Q: The target is the bacterial large ribosomal subunit protein uL22: MAGSRAHLGYVFIGPQKMGLVADLVRGKRAHDALNTLKFVNKRGAKILSKTIQSAIANADQKGNVDLENLYVKTVKVNAGMMHYRVRPRARGSAAYIRKKTSHLTVELEEK

The starting binder is a nanobody, numbered sequentially along its chain: QVQLQESGGGLVQAGDSLRLSCAASGRSIFFLTMGWFRQAPGKEREFVAASFFDTYYADSVKGRFTISRNNAKNTVYLQMNSLKPEDTAVYYCVAAYGADDNGDTFLSGNSYWGQGTQVTVSS

Co-folded model of the target and the binder:
């Protein structure tokens, strides 16, 4: 069975939030996965849809792949580096904001 | 592999509306980022609009132009309202994987282009 992969590192969405979005599409036909993500009002849905599109492009480059029969085999969400940001406050004090990142990997397979 | 054919161009007056169509063949547009560029005489091609899951517009057309698609008919549209003389150009339908919100991905290769349709807006 033909397959394809796409990877996107350093996504500024935490792995728990990204993982919830990934759960919505794991195992679905790629067509249905993209339709599902269209109605999810979360930043992770846009990122995942673009990553799936990249995997579709990679499958298409191989040739002899029926794109309508591609299924989301794997969506891996791994923790990335945590970044800290300093936010000035009104009276000259500072506050710290933690920014989580994720690494996203999508695998498709033709059934 | 993807063949794109624009239609719906013509001569209109300022303030009028016009709808362009782009029929695709050879491949379903469902997985593609579809868009529109335009080129006025003597100028470089200018990004107009793109659609995959989100829609994106050049600042010069926001609020006046709407990109849409009908995946079942394998067709993308550009509704152009409140047309101005500066909208006069040849309009091109474009398709690519991974195209982004500013149109740069369409220009970098691995994109498919139609032959264009002329839109002329008179004062």
């Amino acid at each position: 069975m033909a397959g394809s992969r796409a990877h996107l590192g350093y996504v500024f969405i935490g792995p728990q939030k990204m993982g919830l979005v990934a759960d919505l599409v794991r195992g679905k036909r790629a067509h249905d996965a993209l339709n599902t993500l269209k109605f999810v009002n979360k930043r992770g849905a846009k990122i995942l849809s673009k990553t799936i599109q990249s995997a579709i492009a990679n499958a298409d480059q191989k040739g002899n792949v029926d794109l309508e029969n591609l299924y989301v085999k794997t969506v891996k969400v791994n923790a990335g580096m945590m970044h800290y940001r300093v936010r000035p406050r009104a009276r000259g004090s500072a506050a710290y904001i933690r920014k989580k990142t994720s690494h996203l990997t999508v695998e498709l397979e033709e059934k | 592999q993807v063949q794109l054919q624009e239609s719906g161009g013509g001569l209109v007056q300022a303030g009028d509306s016009l709808r362009l169509s782009c029929a695709a063949s050879g491949r379903s547009i469902f997985f593609l980022t579809m868009g529109w560029f335009r080129q006025a005489p003597g100028k470089e091609r200018e990004f107009v609009a793109a659609s995959f899951f989100d829609t994106y517009y050049a600042d010069s057309v926001k609020g006046r132009f709407t990109i849409s698609r009908n995946n079942a008919k394998n067709t993308v549209y550009l509704q152009m309202n409140s047309l101005k003389p500066e909208d006069t150009a040849v309009y091109y339908c474009v398709a690519a994987y991974g195209a982004d919100d500013n149109g740069d991905t369409f220009l970098s290769g691995n994109s498919y282009w139609g032959q264009g349709t002329q839109v002329t807006v008179s004062s």

A: All structures and binding changes here are a computer model's predictions, not measurements.

Q: What does changing the binder's aspartate 100 to tyrosine do?

A: Asp100, in CDR3, only grazes the target's Lys50, yet predicted affinity is far lower. The mutant cannot be placed reliably. Losing a negative charge near that lysine may matter, as may the added bulk.

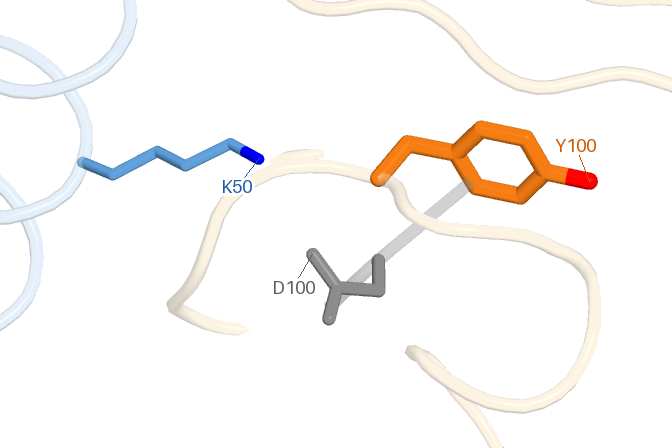
Aspartate 100 to tyrosine near Lys50, with the old side chain gray, the new one orange and target residues blue. Only one of the repeated predictions is pictured each time, with dashes for its possible hydrogen bonds; the text counts only contacts that most of the models share.

Q: And aspartate 100 to asparagine, at the same spot near Lys50?

A: Predicted affinity is lower. Asn100 makes no lasting contact, and the binder's Phe31 loses the target's Ala30. Asparagine is similar in size but neutral, which suggests the charge is useful.

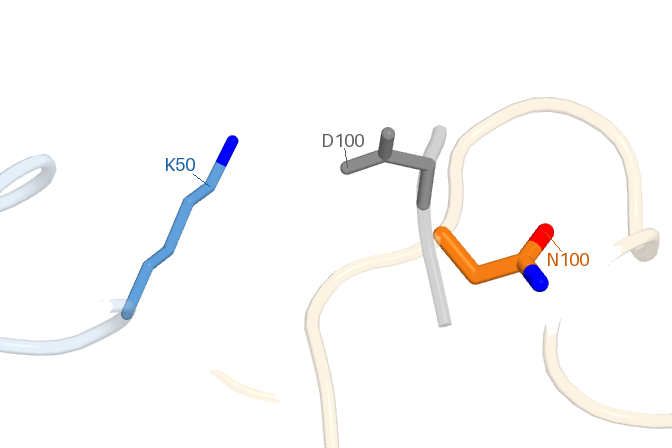
Aspartate 100 to asparagine near the target's Lys50.

Q: What about phenylalanine 30 to isoleucine, in CDR1?

A: Phe30 rests against the target's His31, Leu34 and Asn35. The replacement is predicted to be very harmful, leaving no dependable binding arrangement. Both residues are hydrophobic, and the contacts don't explain the drop.

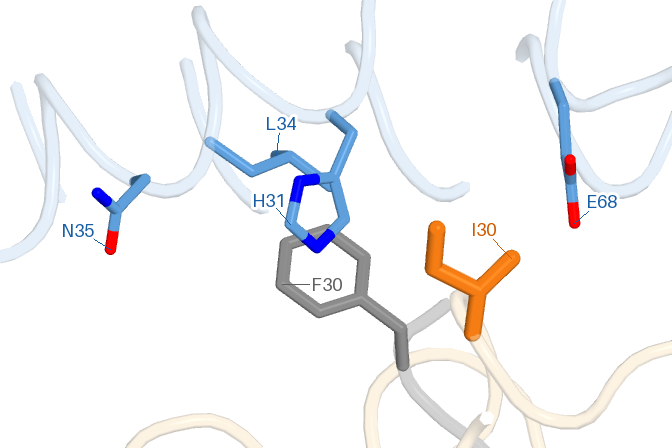
Phenylalanine 30 to isoleucine beside the target's His31, Leu34, Asn35 and Glu68.

Q: How about leucine 32 to phenylalanine with alanine 99 to glutamate?

A: Leu32 in CDR1 brushes the target's Gln53, while Ala99 in CDR3 has no consistent partner. This mutant is superior by the score and becomes the running best. Phe32 still brushes Gln53, Glu99 lightly meets Lys50 and Gln53, and the binder's Tyr56 gains a hydrogen bond to the target's Lys46. An acid plausibly suits these lysines, but neither replacement can be credited alone.

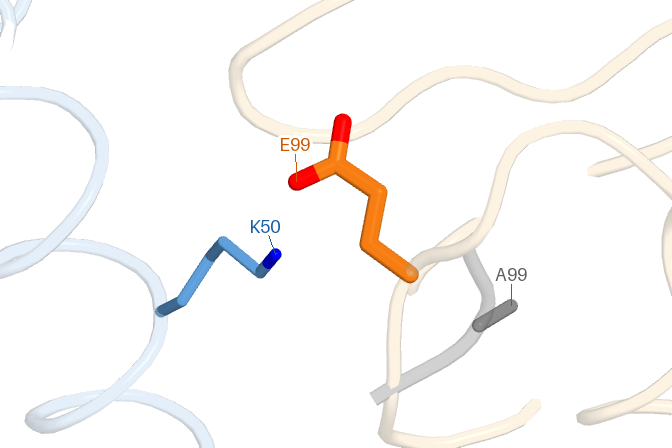
Alanine 99 to glutamate near the target's Lys50.

Q: What happens with phenylalanine 31 to methionine?

A: Phe31 in CDR1 nestles among the target's Ala30, His31, Leu34, Ile56, Leu67 and Glu68, and its backbone hydrogen-bonds to Gln53. Predicted affinity falls sharply, and the mutant's position is uncertain. A flexible chain probably fills this largely hydrophobic patch less well than a rigid ring.

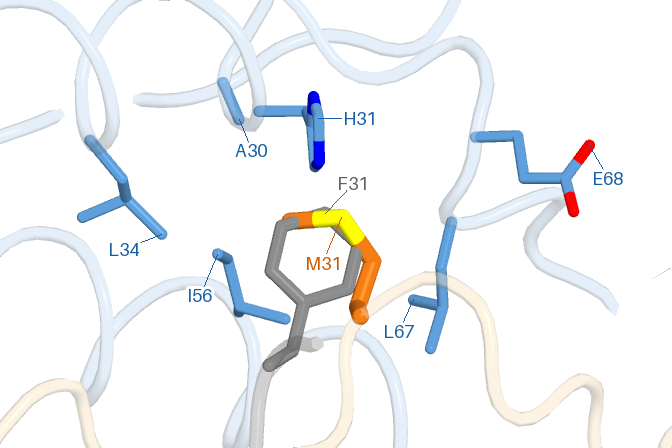
Phenylalanine 31 to methionine among the target's Ala30, His31, Leu34, Ile56, Leu67 and Glu68.

Q: And aspartate 104 to alanine, in CDR3?

A: Asp104 has no regular contact with the target. The replacement is predicted to be helpful and joins the running best. Ala104 has no partner either, so any benefit seems indirect.

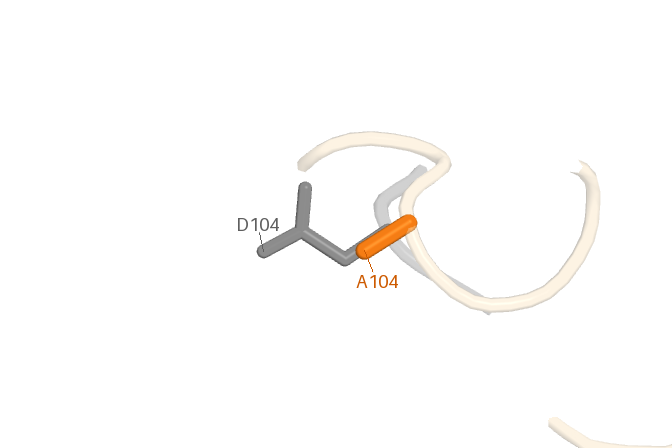
Aspartate 104 to alanine, with no target residue close enough to draw.

Q: What about phenylalanine 32 back to leucine, with tyrosine 97 to glutamate?

A: Phe32 skims the target's Gln53. Tyr97 in CDR3 lies along Gln53, Ile56, Ala57 and Asp60, hydrogen-bonding to the last. The pair is far inferior by the score, with no trustworthy placement. Glutamate would remove the ring and bring like charges together at Asp60, a plausible cause, though its effect is not isolated.

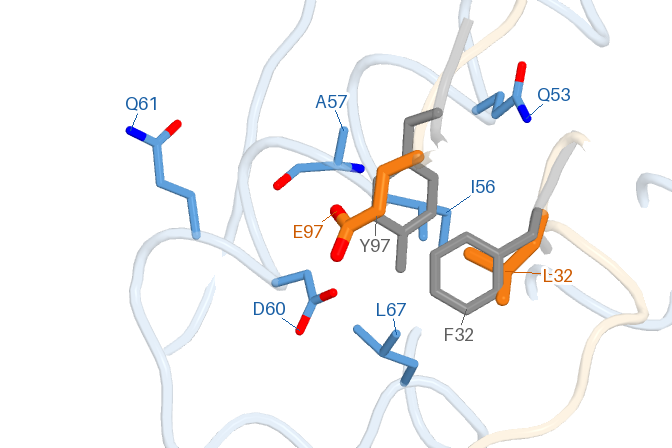
Tyrosine 97 to glutamate and phenylalanine 32 to leucine, overlaid on the earlier pose near the target's Gln53, Ile56, Ala57 and Asp60.

Q: How does phenylalanine 53 to isoleucine fare?

A: Phe53 in CDR2 leans on the target's Lys38, Ala45, Lys46 and Ser49. The replacement is predicted to be harmless, but is not kept. Ile53 retains only Lys46 and Ser49, so the ring's extra reach seems dispensable.

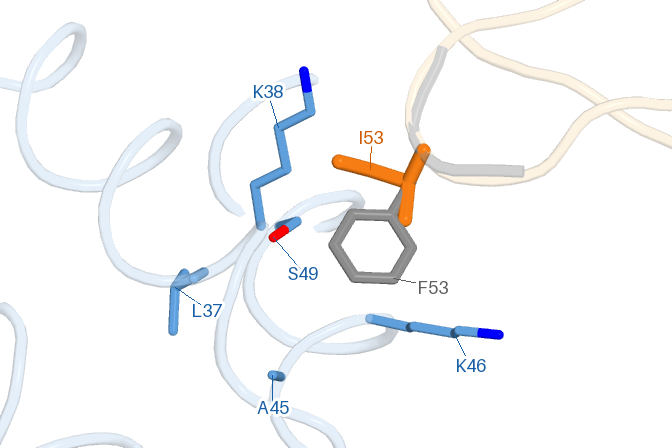
Phenylalanine 53 to isoleucine beside the target's Lys38, Ala45, Lys46 and Ser49.

Q: And arginine 27 to glycine with aspartate 54 to alanine?

A: Arg27 in CDR1 forms a salt bridge with the target's Asp60, and Asp54 in CDR2 forms one with Lys46. Predicted affinity is much lower. Gly27 loses contact, and Ala54 only grazes Lys46. The binder's Phe53 shifts from Ala45 and Lys46 toward Leu34, while Phe31 gains Glu68. The lost charge pairs are the likely cause, in unknown shares.

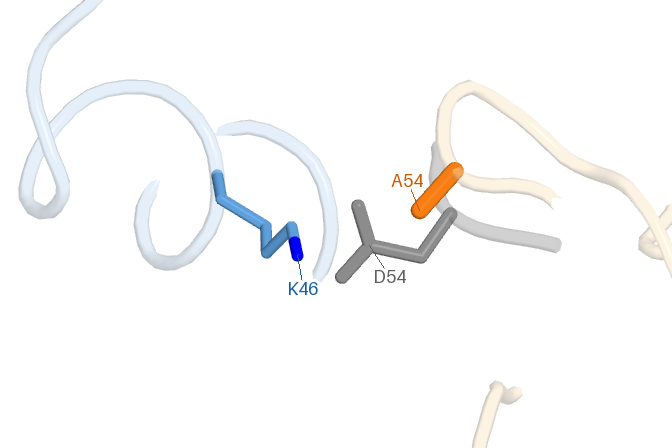
Aspartate 54 to alanine beside the target's Lys46.

Q: What does phenylalanine 30 to isoleucine do in the current running best?

A: Phe30 again sits against the target's His31, Leu34 and Asn35. Predicted affinity is higher, making this mutant the running best. Ile30 keeps those partners. The binder's Arg27 gains Leu67, Phe31 gains Glu68 and Phe52 gains Ser49, while both phenylalanines let go of Leu34. The reversal may reflect the intervening replacements at 32, 99 and 104, or variability in the prediction.

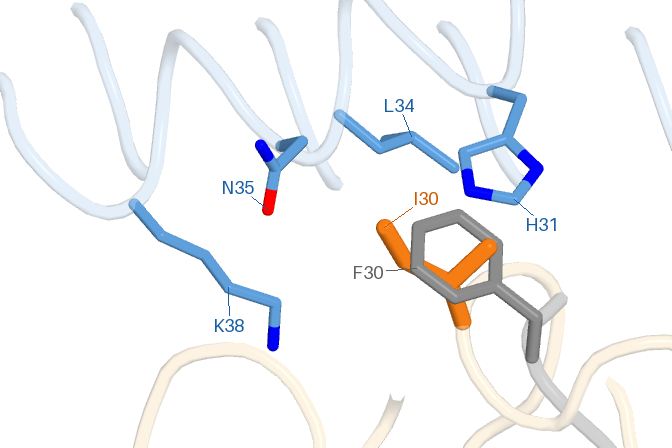
Phenylalanine 30 to isoleucine beside the target's His31, Leu34, Asn35 and Lys38.

Q: What about tyrosine 112 to glycine, in CDR3?

A: Tyr112 just reaches the target's Asp60. Predicted affinity is essentially unchanged, so the running best stands. Gly112 touches nothing steadily, and the binder's Phe52 loses a backbone hydrogen bond to the target's Lys38. Neither contact appears essential.

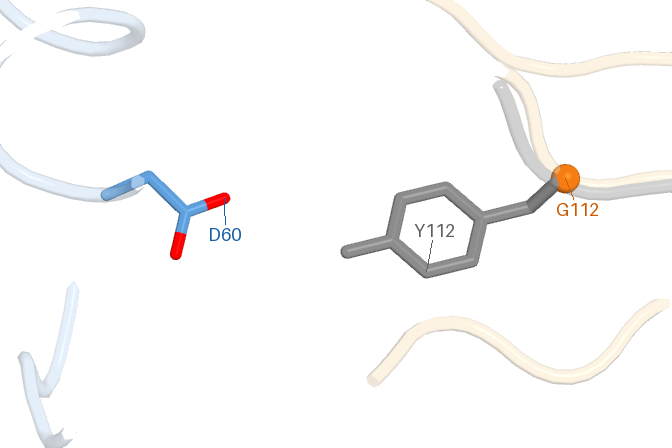
Tyrosine 112 to glycine near the target's Asp60.

Q: And serine 28 to alanine, in CDR1?

A: Ser28 lightly touches the target's His31 and Glu68. The mutant is comparable by the score and is not carried forward. Ala28 makes the same faint contacts, suggesting the hydroxyl adds little.

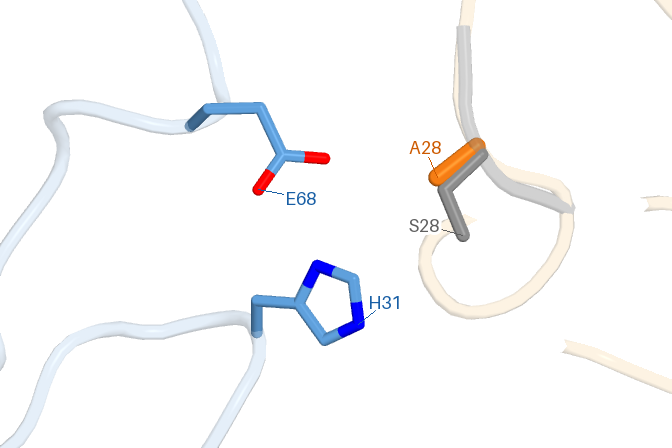
Serine 28 to alanine near the target's His31 and Glu68.

Q: How does phenylalanine 53 to isoleucine fare with Ile30 present?

A: Phe53 now rests on the target's Ala45, Lys46 and Ser49. Predicted affinity stays about level, and phenylalanine remains. Ile53 keeps Lys46 and Ser49, and the binder's Asp54 and Glu99 gain salt bridges to Lys50. Meanwhile, Asp54 loses its close fit against Lys46, and the hydrogen bonds from Phe52 to Lys38 and Tyr56 to Lys46 disappear. Gains and losses may cancel.

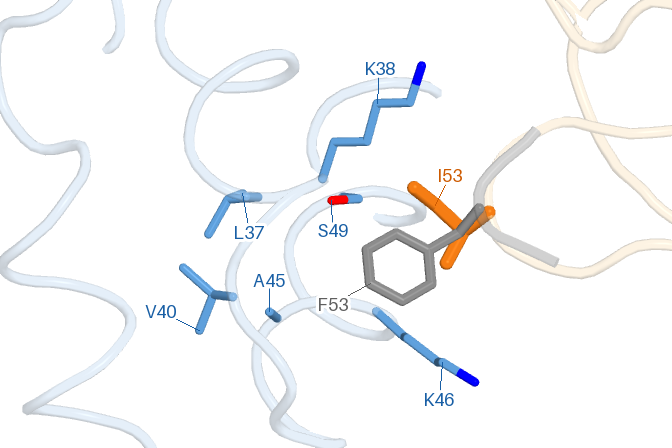
Phenylalanine 53 to isoleucine beside the target's Ala45, Lys46 and Ser49.

Q: What about phenylalanine 32 to alanine with aspartate 54 to glutamine?

A: Phe32 brushes the target's Gln53, and Asp54 pairs with Lys46. Together the replacements are predicted to be very harmful, and no reliable complex emerges. Neutral glutamine cannot form the salt bridge, and alanine may support CDR1 poorly. Either could be responsible.

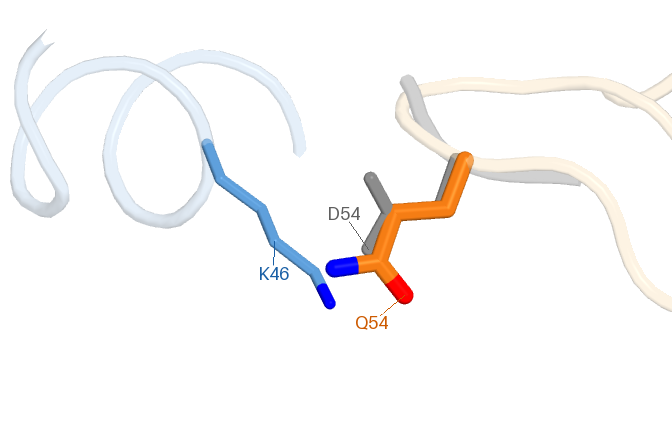
Aspartate 54 to glutamine, overlaid on the earlier pose beside the target's Lys46.

Q: And threonine 33 to tyrosine with tyrosine 112 to asparagine?

A: Thr33 in CDR1 hydrogen-bonds to the target's Gln53, while Tyr112 skims Asp60. Predicted affinity is far lower, with the binder's placement unresolved. Since position 112 tolerates glycine, suspicion falls on Tyr33, which may crowd Gln53.

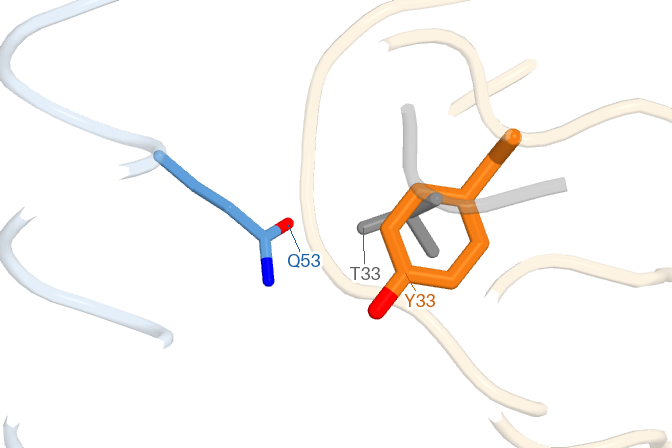
Threonine 33 to tyrosine beside the target's Gln53.

Q: What about phenylalanine 31 to tryptophan with tyrosine 97 to leucine?

A: Phe31 fills the target's patch around Ile56 and Leu67, and Tyr97 covers the neighboring helix surface, hydrogen-bonding to Asp60. The mutant is greatly inferior by the score and finds no convincing fit. Tryptophan may be too large, and leucine lacks the ring and hydroxyl, but their effects cannot be separated.

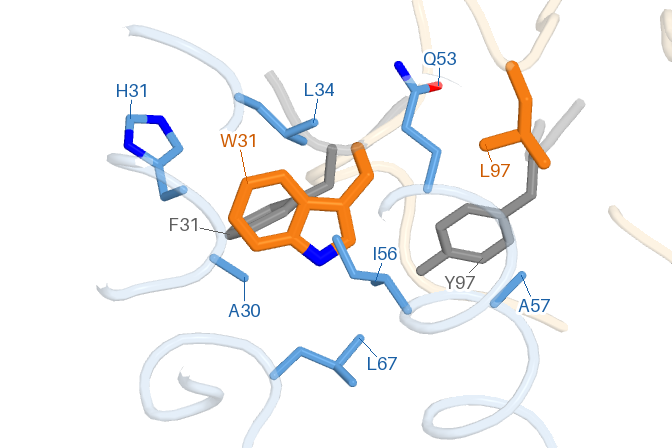
Phenylalanine 31 to tryptophan and tyrosine 97 to leucine near the target's Ala30, His31, Leu34, Gln53, Ile56, Ala57 and Leu67.

Q: Which design is best overall?

A: The one carrying Ile30, Phe32, Glu99 and Ala104, with a confidently modelled interface and predicted affinity far higher than at the start: QVQLQESGGGLVQAGDSLRLSCAASGRSIIFFTMGWFRQAPGKEREFVAASFFDTYYADSVKGRFTISRNNAKNTVYLQMNSLKPEDTAVYYCVAAYGEDDNGATFLSGNSYWGQGTQVTVSS

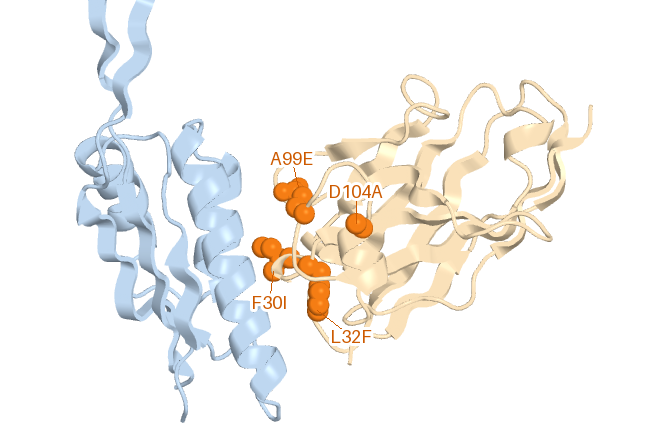
The final complex, with the target pale blue, the binder pale orange and side chains that differ from the start as orange spheres.

Q: What does this target want from a binder?

A: The predictions favor Phe31 in the target's hydrophobic patch around Ile56 and Leu67, and Tyr97 reaching Asp60. They favor small, polar Thr33 hydrogen-bonding to the target's Gln53, as the backbones of Phe31 and Gly98 also do. Complementary charges appear useful: the binder's Arg27 opposite Asp60, Asp54 opposite Lys46, and acids at 99 and 100 near Lys50. Much of this rests on paired replacements.

Binder position 30 suits a hydrophobic side chain against the target's Leu34, with isoleucine favored only in the later background. Position 53 accepts phenylalanine or isoleucine, and 28 and 112 tolerate smaller residues. The predictions argue against swapping the rings at 31 and 97, adding bulk at 33, or removing charges that face opposite charges on the target.